# A nanobody interface with a TonB C-terminal domain-containing protein

The starting design is a 120-residue nanobody (VHH) modelled against a TonB C-terminal domain-containing protein. Both chains are numbered sequentially, without an antibody numbering scheme.

Target sequence: MVKPPYPPMSKRLQEAGTAIVQLLIDERGAIESAHVVRSSGYRRLDDAARDAVLASTCTPHIVDGTVKRATAAVPFTFGFTN

Starting design: QVQLQESGGGLVQPGGSLRLSCAASGSLGYSVDMGWYRQTPGNQRELVATIDYFGRTDYADSLKGRFTISRENAENTVYLQMNSLKPEDTAIYYCKYRELDGNFSFRDYWGQGTQVTVSS

The binder's CDR1 and CDR2 lie along a target strand: Y30, Y53 and F54 cover A72 to P75 and nearby Q22, while D52 hydrogen-bonds to target T71. In CDR3, R98 meets target H61 and L100 meets target C58. Binder F104 and F106 rest on a largely hydrophobic surface that includes target L23, I25 and V74.

All structures and effects described here come from computation, and none has been confirmed by experiment. Mutations are always in the binder, and each design is built on the baseline, the best design up to that point.

## The aromatic contacts

Design 1 combines Y30I, F54D and F106L. The original rings contact target V74 and P75 (Y30), Q22, A72 and A73 (F54), and I25, P60, H61 and A70 (F106). Judged against the baseline, the set confers diminished predicted binding. No reliable pose emerges, and the loss cannot be assigned to any one mutation.

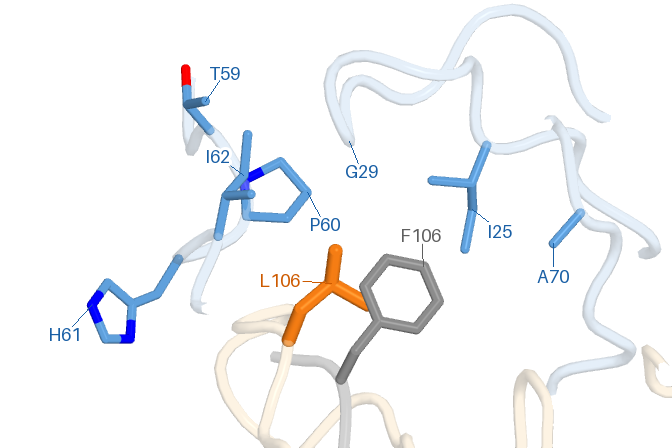
F106L near target I25, P60 and H61, with the old side chain gray, the new one orange and the target's residues blue. Each close-up shows one of several predicted models, with close polar atoms joined by dashes; a bond that most other predictions lack is treated as absent in the text.

Design 2 carries Y30G alone, removing the ring that lies on target V74 and P75. The mutation greatly strengthens predicted binding and becomes the baseline. G30 only grazes the strand, but binder S31 gains a backbone-to-backbone hydrogen bond with target A73, and L100 reaches target L23 and A72. The bond from D52 to target T71 is lost. The tyrosine probably kept CDR1 from approaching the strand closely enough for the backbones to pair.

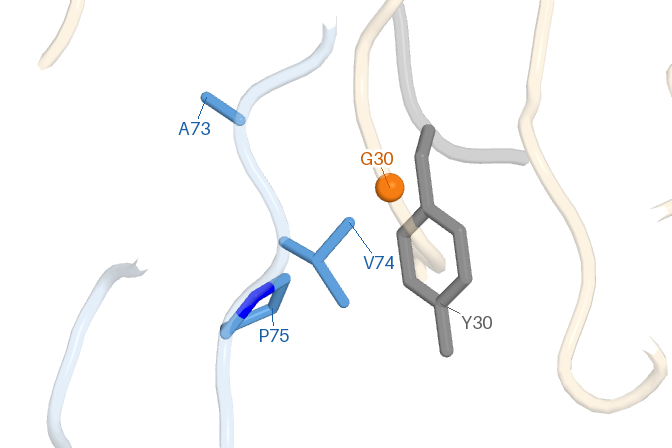
Y30G beside target A73, V74 and P75.

Design 3 introduces F54V, F104L and F106A. F54 now contacts target Q22, V37, T71 and A73. F104 sits among target V2, L23, I31, V53 and S56 to C58, with its backbone bonded to T59, and F106 adjoins it on I25 and P60. The predicted hold is much looser, with no dependable pose. Shrinking all these rings at once may remove too much nonpolar surface.

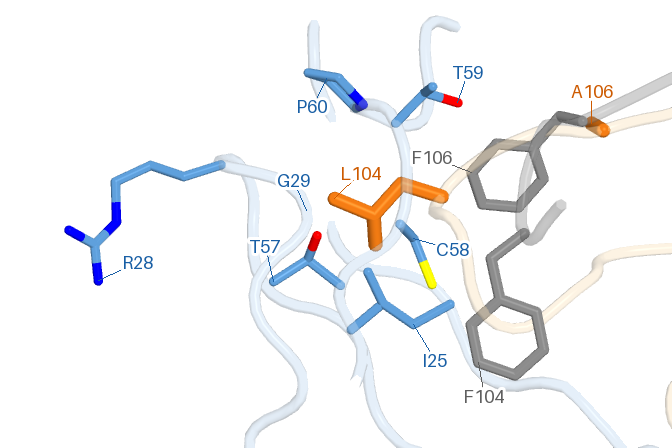
F104L and F106A, overlaid on the earlier pose, near target I25, C58 and P60.

## The CDR3 surface and the CDR2 edge

Design 4 makes the mutation L100W, where leucine contacts target L23, C58 and A72. Relative to the baseline, it confers greatly diminished predicted binding. The tryptophan spreads over target V2, L23, S56, C58 and V74, and binder D58 gains a salt bridge with target K68. However, F54 leaves target V37 and A73, and N103 loses its bond to the backbone of target M1. The large ring appears to displace the binder, at a cost its new contacts do not repay.

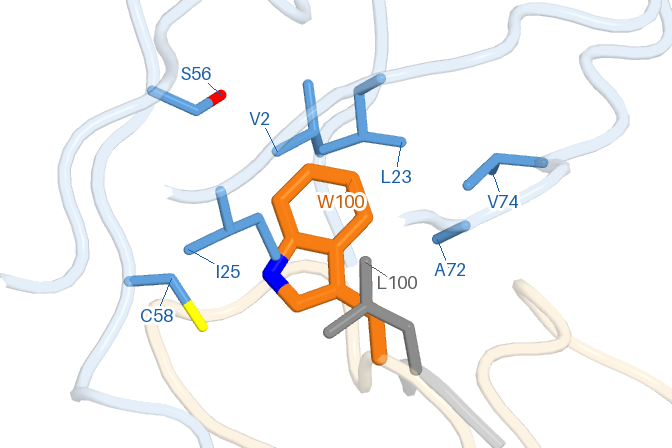
L100W among target L23, C58, A72 and V74.

Design 5 combines F54H, R98K and N103T. F54 lies by target Q22 and T71, R98 hydrogen-bonds to target H61, and N103 to the backbone of target M1. Together the mutations strengthen predicted binding, and all are carried forward. H54 hydrogen-bonds to target Q22, K98 stays against target H61 while bonding to the I62 backbone, and T103 scarcely reaches M1. Binder Y37 also gains a bond to target D64. Histidine plausibly suits this polar edge, although its contribution is not isolated.

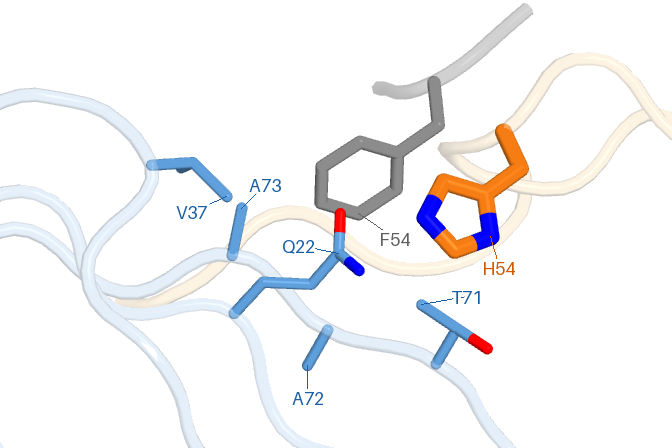
F54H beside target Q22 and T71.

Design 6 carries Y53F, L100I and T103I. Y53 rests on target A73, L100 on target C58, and T103 just brushes target M1. The modelled hold becomes far looser, and the binder finds no convincing placement. The missing hydroxyl at 53 or altered branching at 100 could contribute, but the contacts do not settle the cause.

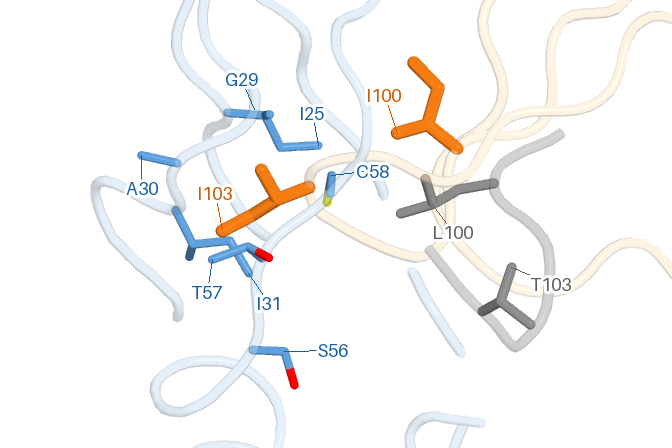
L100I and T103I, superimposed on the earlier pose, near target I25, S56 and C58.

Design 7 introduces S31N, F104P and F106Y. S31 and F104 make backbone bonds with target A73 and T59, respectively, and F106 covers target I25 and P60. Compared with the baseline, predicted binding is greatly diminished, and the pose is unresolved. Proline lacks an amide hydrogen and restricts the backbone, so it may disturb the pairing with T59, though the other mutations could also be responsible.

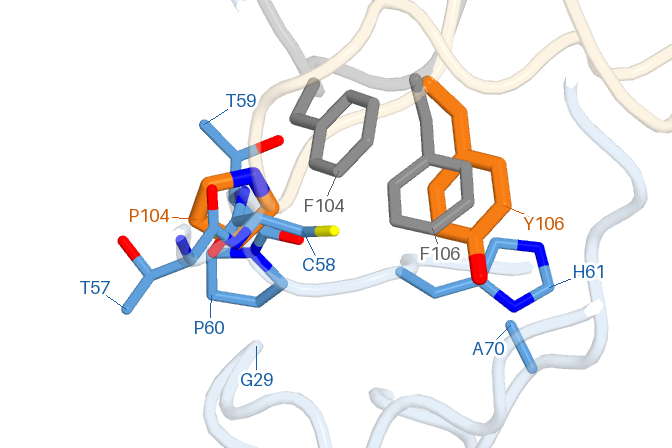
F104P and F106Y, placed on the earlier pose, near target T59, P60 and H61.

## The backbone pairings and their neighbors

Design 8 combines G30Y, S31V and F106P. G30 skims target A73 to P75, S31 pairs with A73, and F106 lies on target I25 and T59 to H61. These mutations sharply weaken predicted binding and leave no trustworthy pose. Restoring Y30 reverses the gain of design 2 and probably contributes, perhaps compounded by losing the ring at 106.

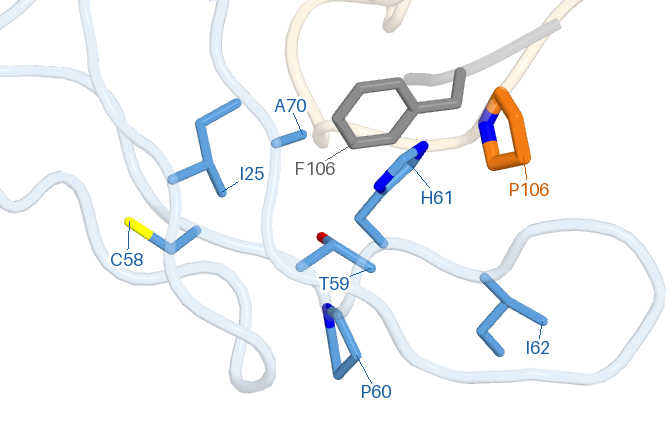
F106P near target I25, P60 and H61.

Design 9 tests F104L alone, replacing the ring nestled among target L23, I31, V53, C58 and V74. The predicted hold is about the same, and the baseline is retained. L104 contacts only target M1, and the backbone bonds to target T59 and A73 disappear, as do the bonds to Q22 and D64. In exchange, binder V32 and D33 engage target H61, the latter by a hydrogen bond, and framework L47 meets target D64. The binder seems to settle into a different, comparably favorable arrangement.

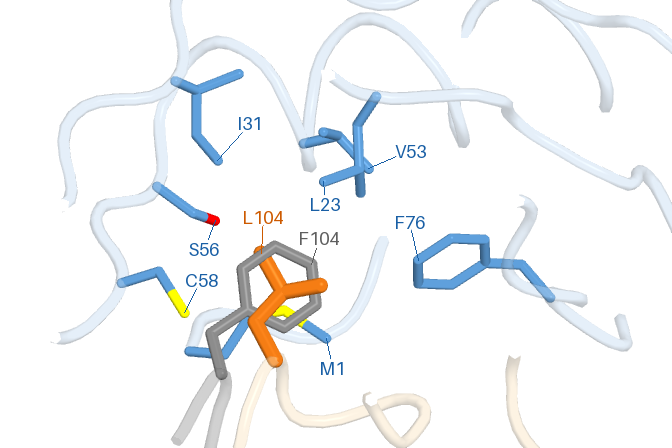
F104L with target M1, L23, I31 and C58.

Design 10 carries G29W, Y53P and G102T. G29 lightly touches target P75, Y53 rests on target A73, and G102 pairs with the backbone of target V2. The set confers much poorer predicted binding than the baseline. W29 does lie against P75, but P53 and T102 only graze target T71 and M1, and H54 leaves target Q22. Weakened CDR2 contacts and the lost V2 pairing likely outweigh the added ring.

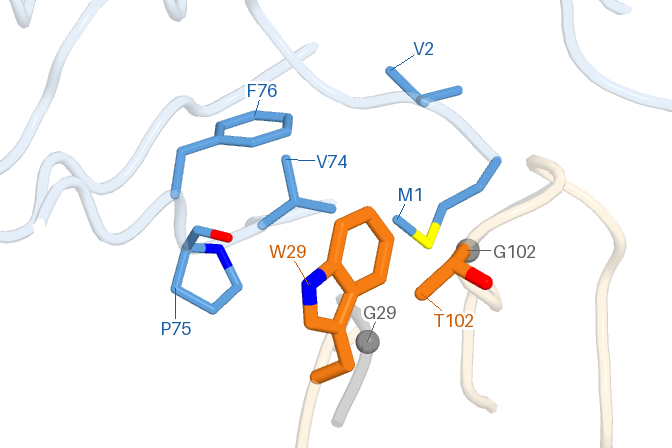
G29W and G102T near target M1, V2 and P75.

## CDR3 side chains and the strand-facing loops

Design 11 makes the mutation L100F at the contact with target C58. It strongly weakens predicted binding, and no credible pose is obtained. Taken with L100W, this suggests that the site accommodates leucine better than a bulky, rigid ring.

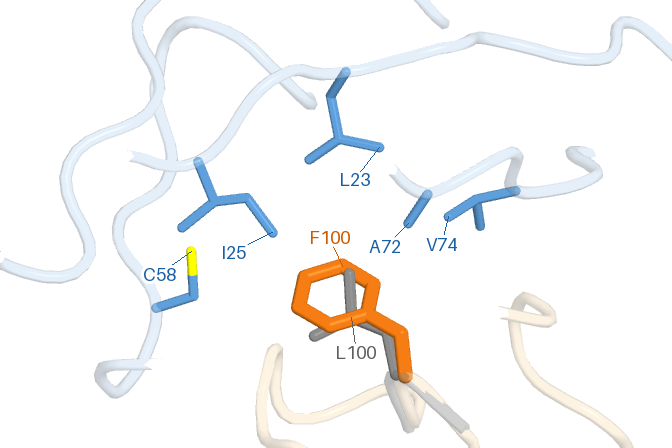
L100F near target L23, I25 and C58.

Design 12 carries F104H, at the ring surrounded by target L23, I31, V53 and V74. The computed hold is much looser. H104 keeps the pairing with target T59 and bonds to the M1 backbone, but leaves those hydrophobic residues, and G102 switches its pairing from target V2 to M1. Leucine also leaves them without penalty, so the difference may be that histidine brings no compensating contacts around target H61.

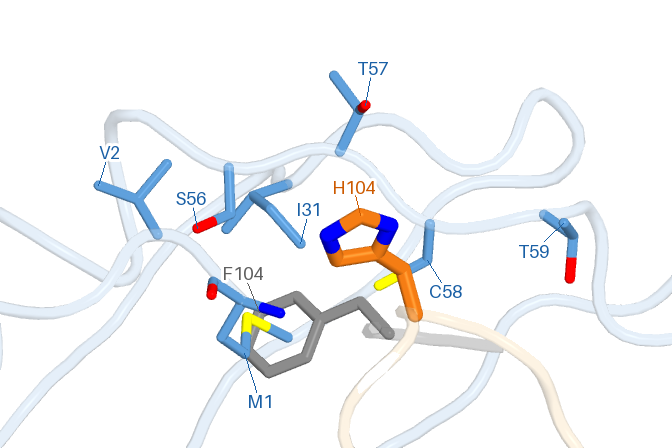
F104H near target M1, T57, C58 and T59.

Design 13 combines V32R, H54T and S105N. V32 lies loosely by target H61 and A70 to A72, H54 bonds to target Q22, and S105 hardly touches target T59. Against the baseline, predicted binding is greatly reduced, with no well-defined pose. Arginine may crowd the strand and threonine may fall short of Q22, but neither effect is isolated.

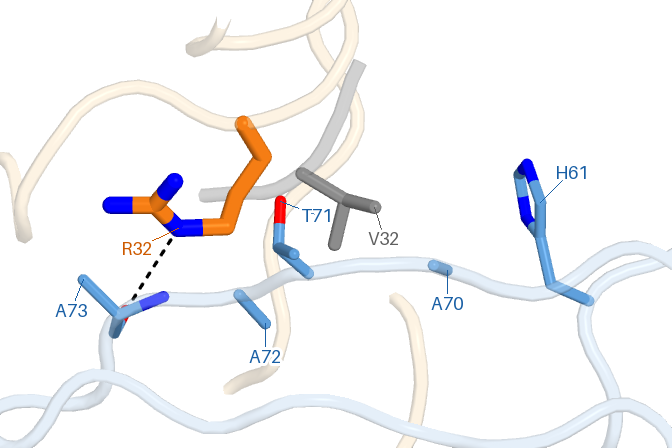
V32R beside target H61 and A70 to A73.

Design 14 introduces G30A, Y53G and F106I. G30 and Y53 both lie by target A73, while F106 covers target I25, P60 and H61. The mutations severely weaken predicted binding, and placement is again uncertain. Stripping the rings from both CDR2 and CDR3 is a plausible cause.

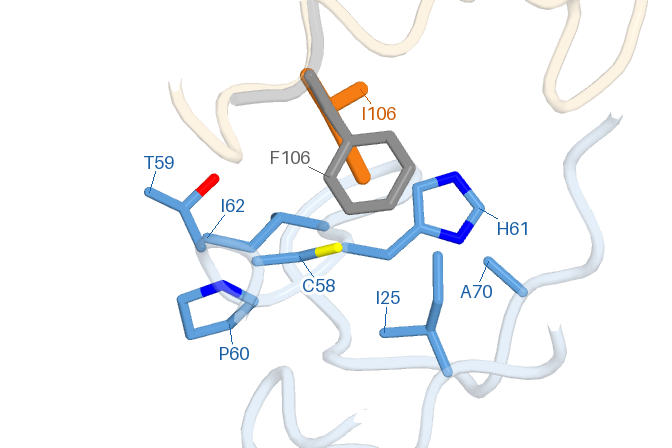
F106I, laid onto the earlier pose, near target I25, P60 and H61.

Design 15 combines T57P, K98R and F104L. Binder T57 has no steady target contact, K98 meets target H61 and the I62 backbone, and F104 fills the patch around target L23 and I31. The predicted hold is tighter, and this design becomes the baseline. The interface rearranges as in design 9, with L104 on target M1 and V32 and D33 on target H61. R98 adds its own hydrogen bond to H61, while P57 stays clear of the target. Since F104L alone is neutral, the gain presumably involves the arginine's bond or stiffening by proline, perhaps in concert with the leucine.

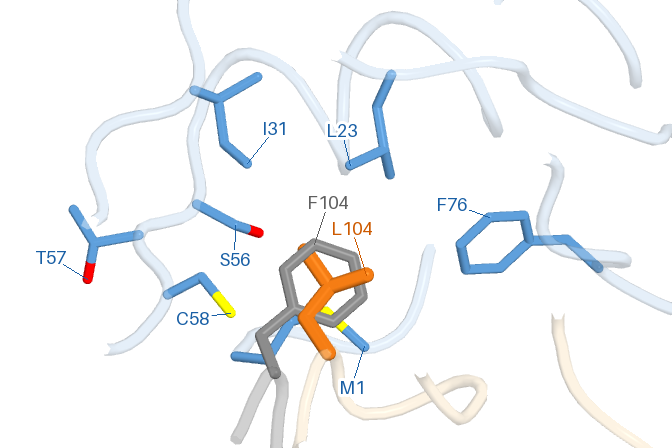
F104L with target M1, L23, I31 and C58.

Design 16 carries L28Y, L100Y and G102I. L28 grazes target P75, L100 now contacts target L23, A72 and V74, and G102 skims target M1, V74 and F76. Judged against the new baseline, predicted binding is greatly diminished, and no pose can be assigned with confidence. The result fits the poor tolerance of rings at 100, although the other enlargements may add to it.

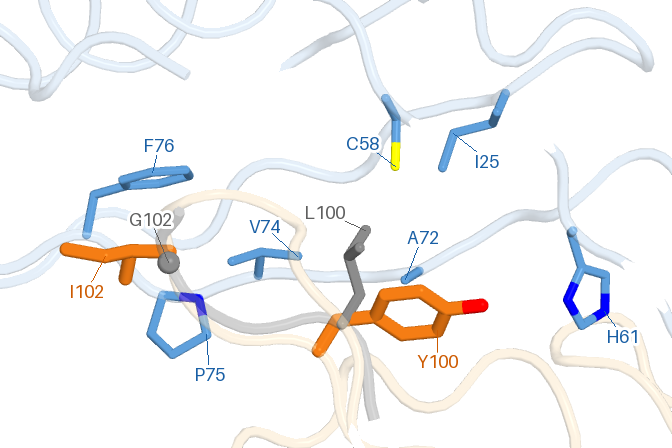
L100Y and G102I, overlaid on the earlier pose, near target A72, V74 and F76.

## The resulting interface

Design 15 is the best overall, with a confidently modelled interface and far better predicted binding than the start. Its net mutations are Y30G, F54H, T57P, N103T and F104L.

Final design: QVQLQESGGGLVQPGGSLRLSCAASGSLGGSVDMGWYRQTPGNQRELVATIDYHGRPDYADSLKGRFTISRENAENTVYLQMNSLKPEDTAIYYCKYRELDGTLSFRDYWGQGTQVTVSS

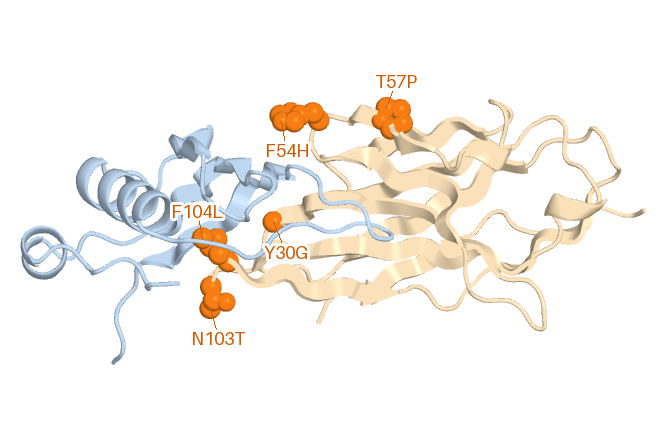
The whole final complex, with the target pale blue, the binder pale orange and side chains that differ from the start as orange spheres.

The predictions favor a binder that surrounds target H61 with hydrogen-bonding and packing partners, here D33, R98, V32 and F106, with R98 also bonding to the target's I62 backbone. Target Q22 and T71 suit polar rings, supplied in the final pose by Y53 and H54, respectively. At the periphery, binder D58 forms a salt bridge with target K68, and L47 rests against target D64.

The hydrophobic surface favors leucine at binder position 100, against target L23, A72 and V74. Phenylalanine at 106, against target I25 and C58, appears worth keeping: every design replacing it fares worse, though each carries other mutations too. Position 104 accepts phenylalanine or leucine in different arrangements, and glycine is strongly preferred to tyrosine at 30. The predictions argue against aromatic side chains at 100, histidine at 104 and, less conclusively, removing the ring at 53 or enlarging G102.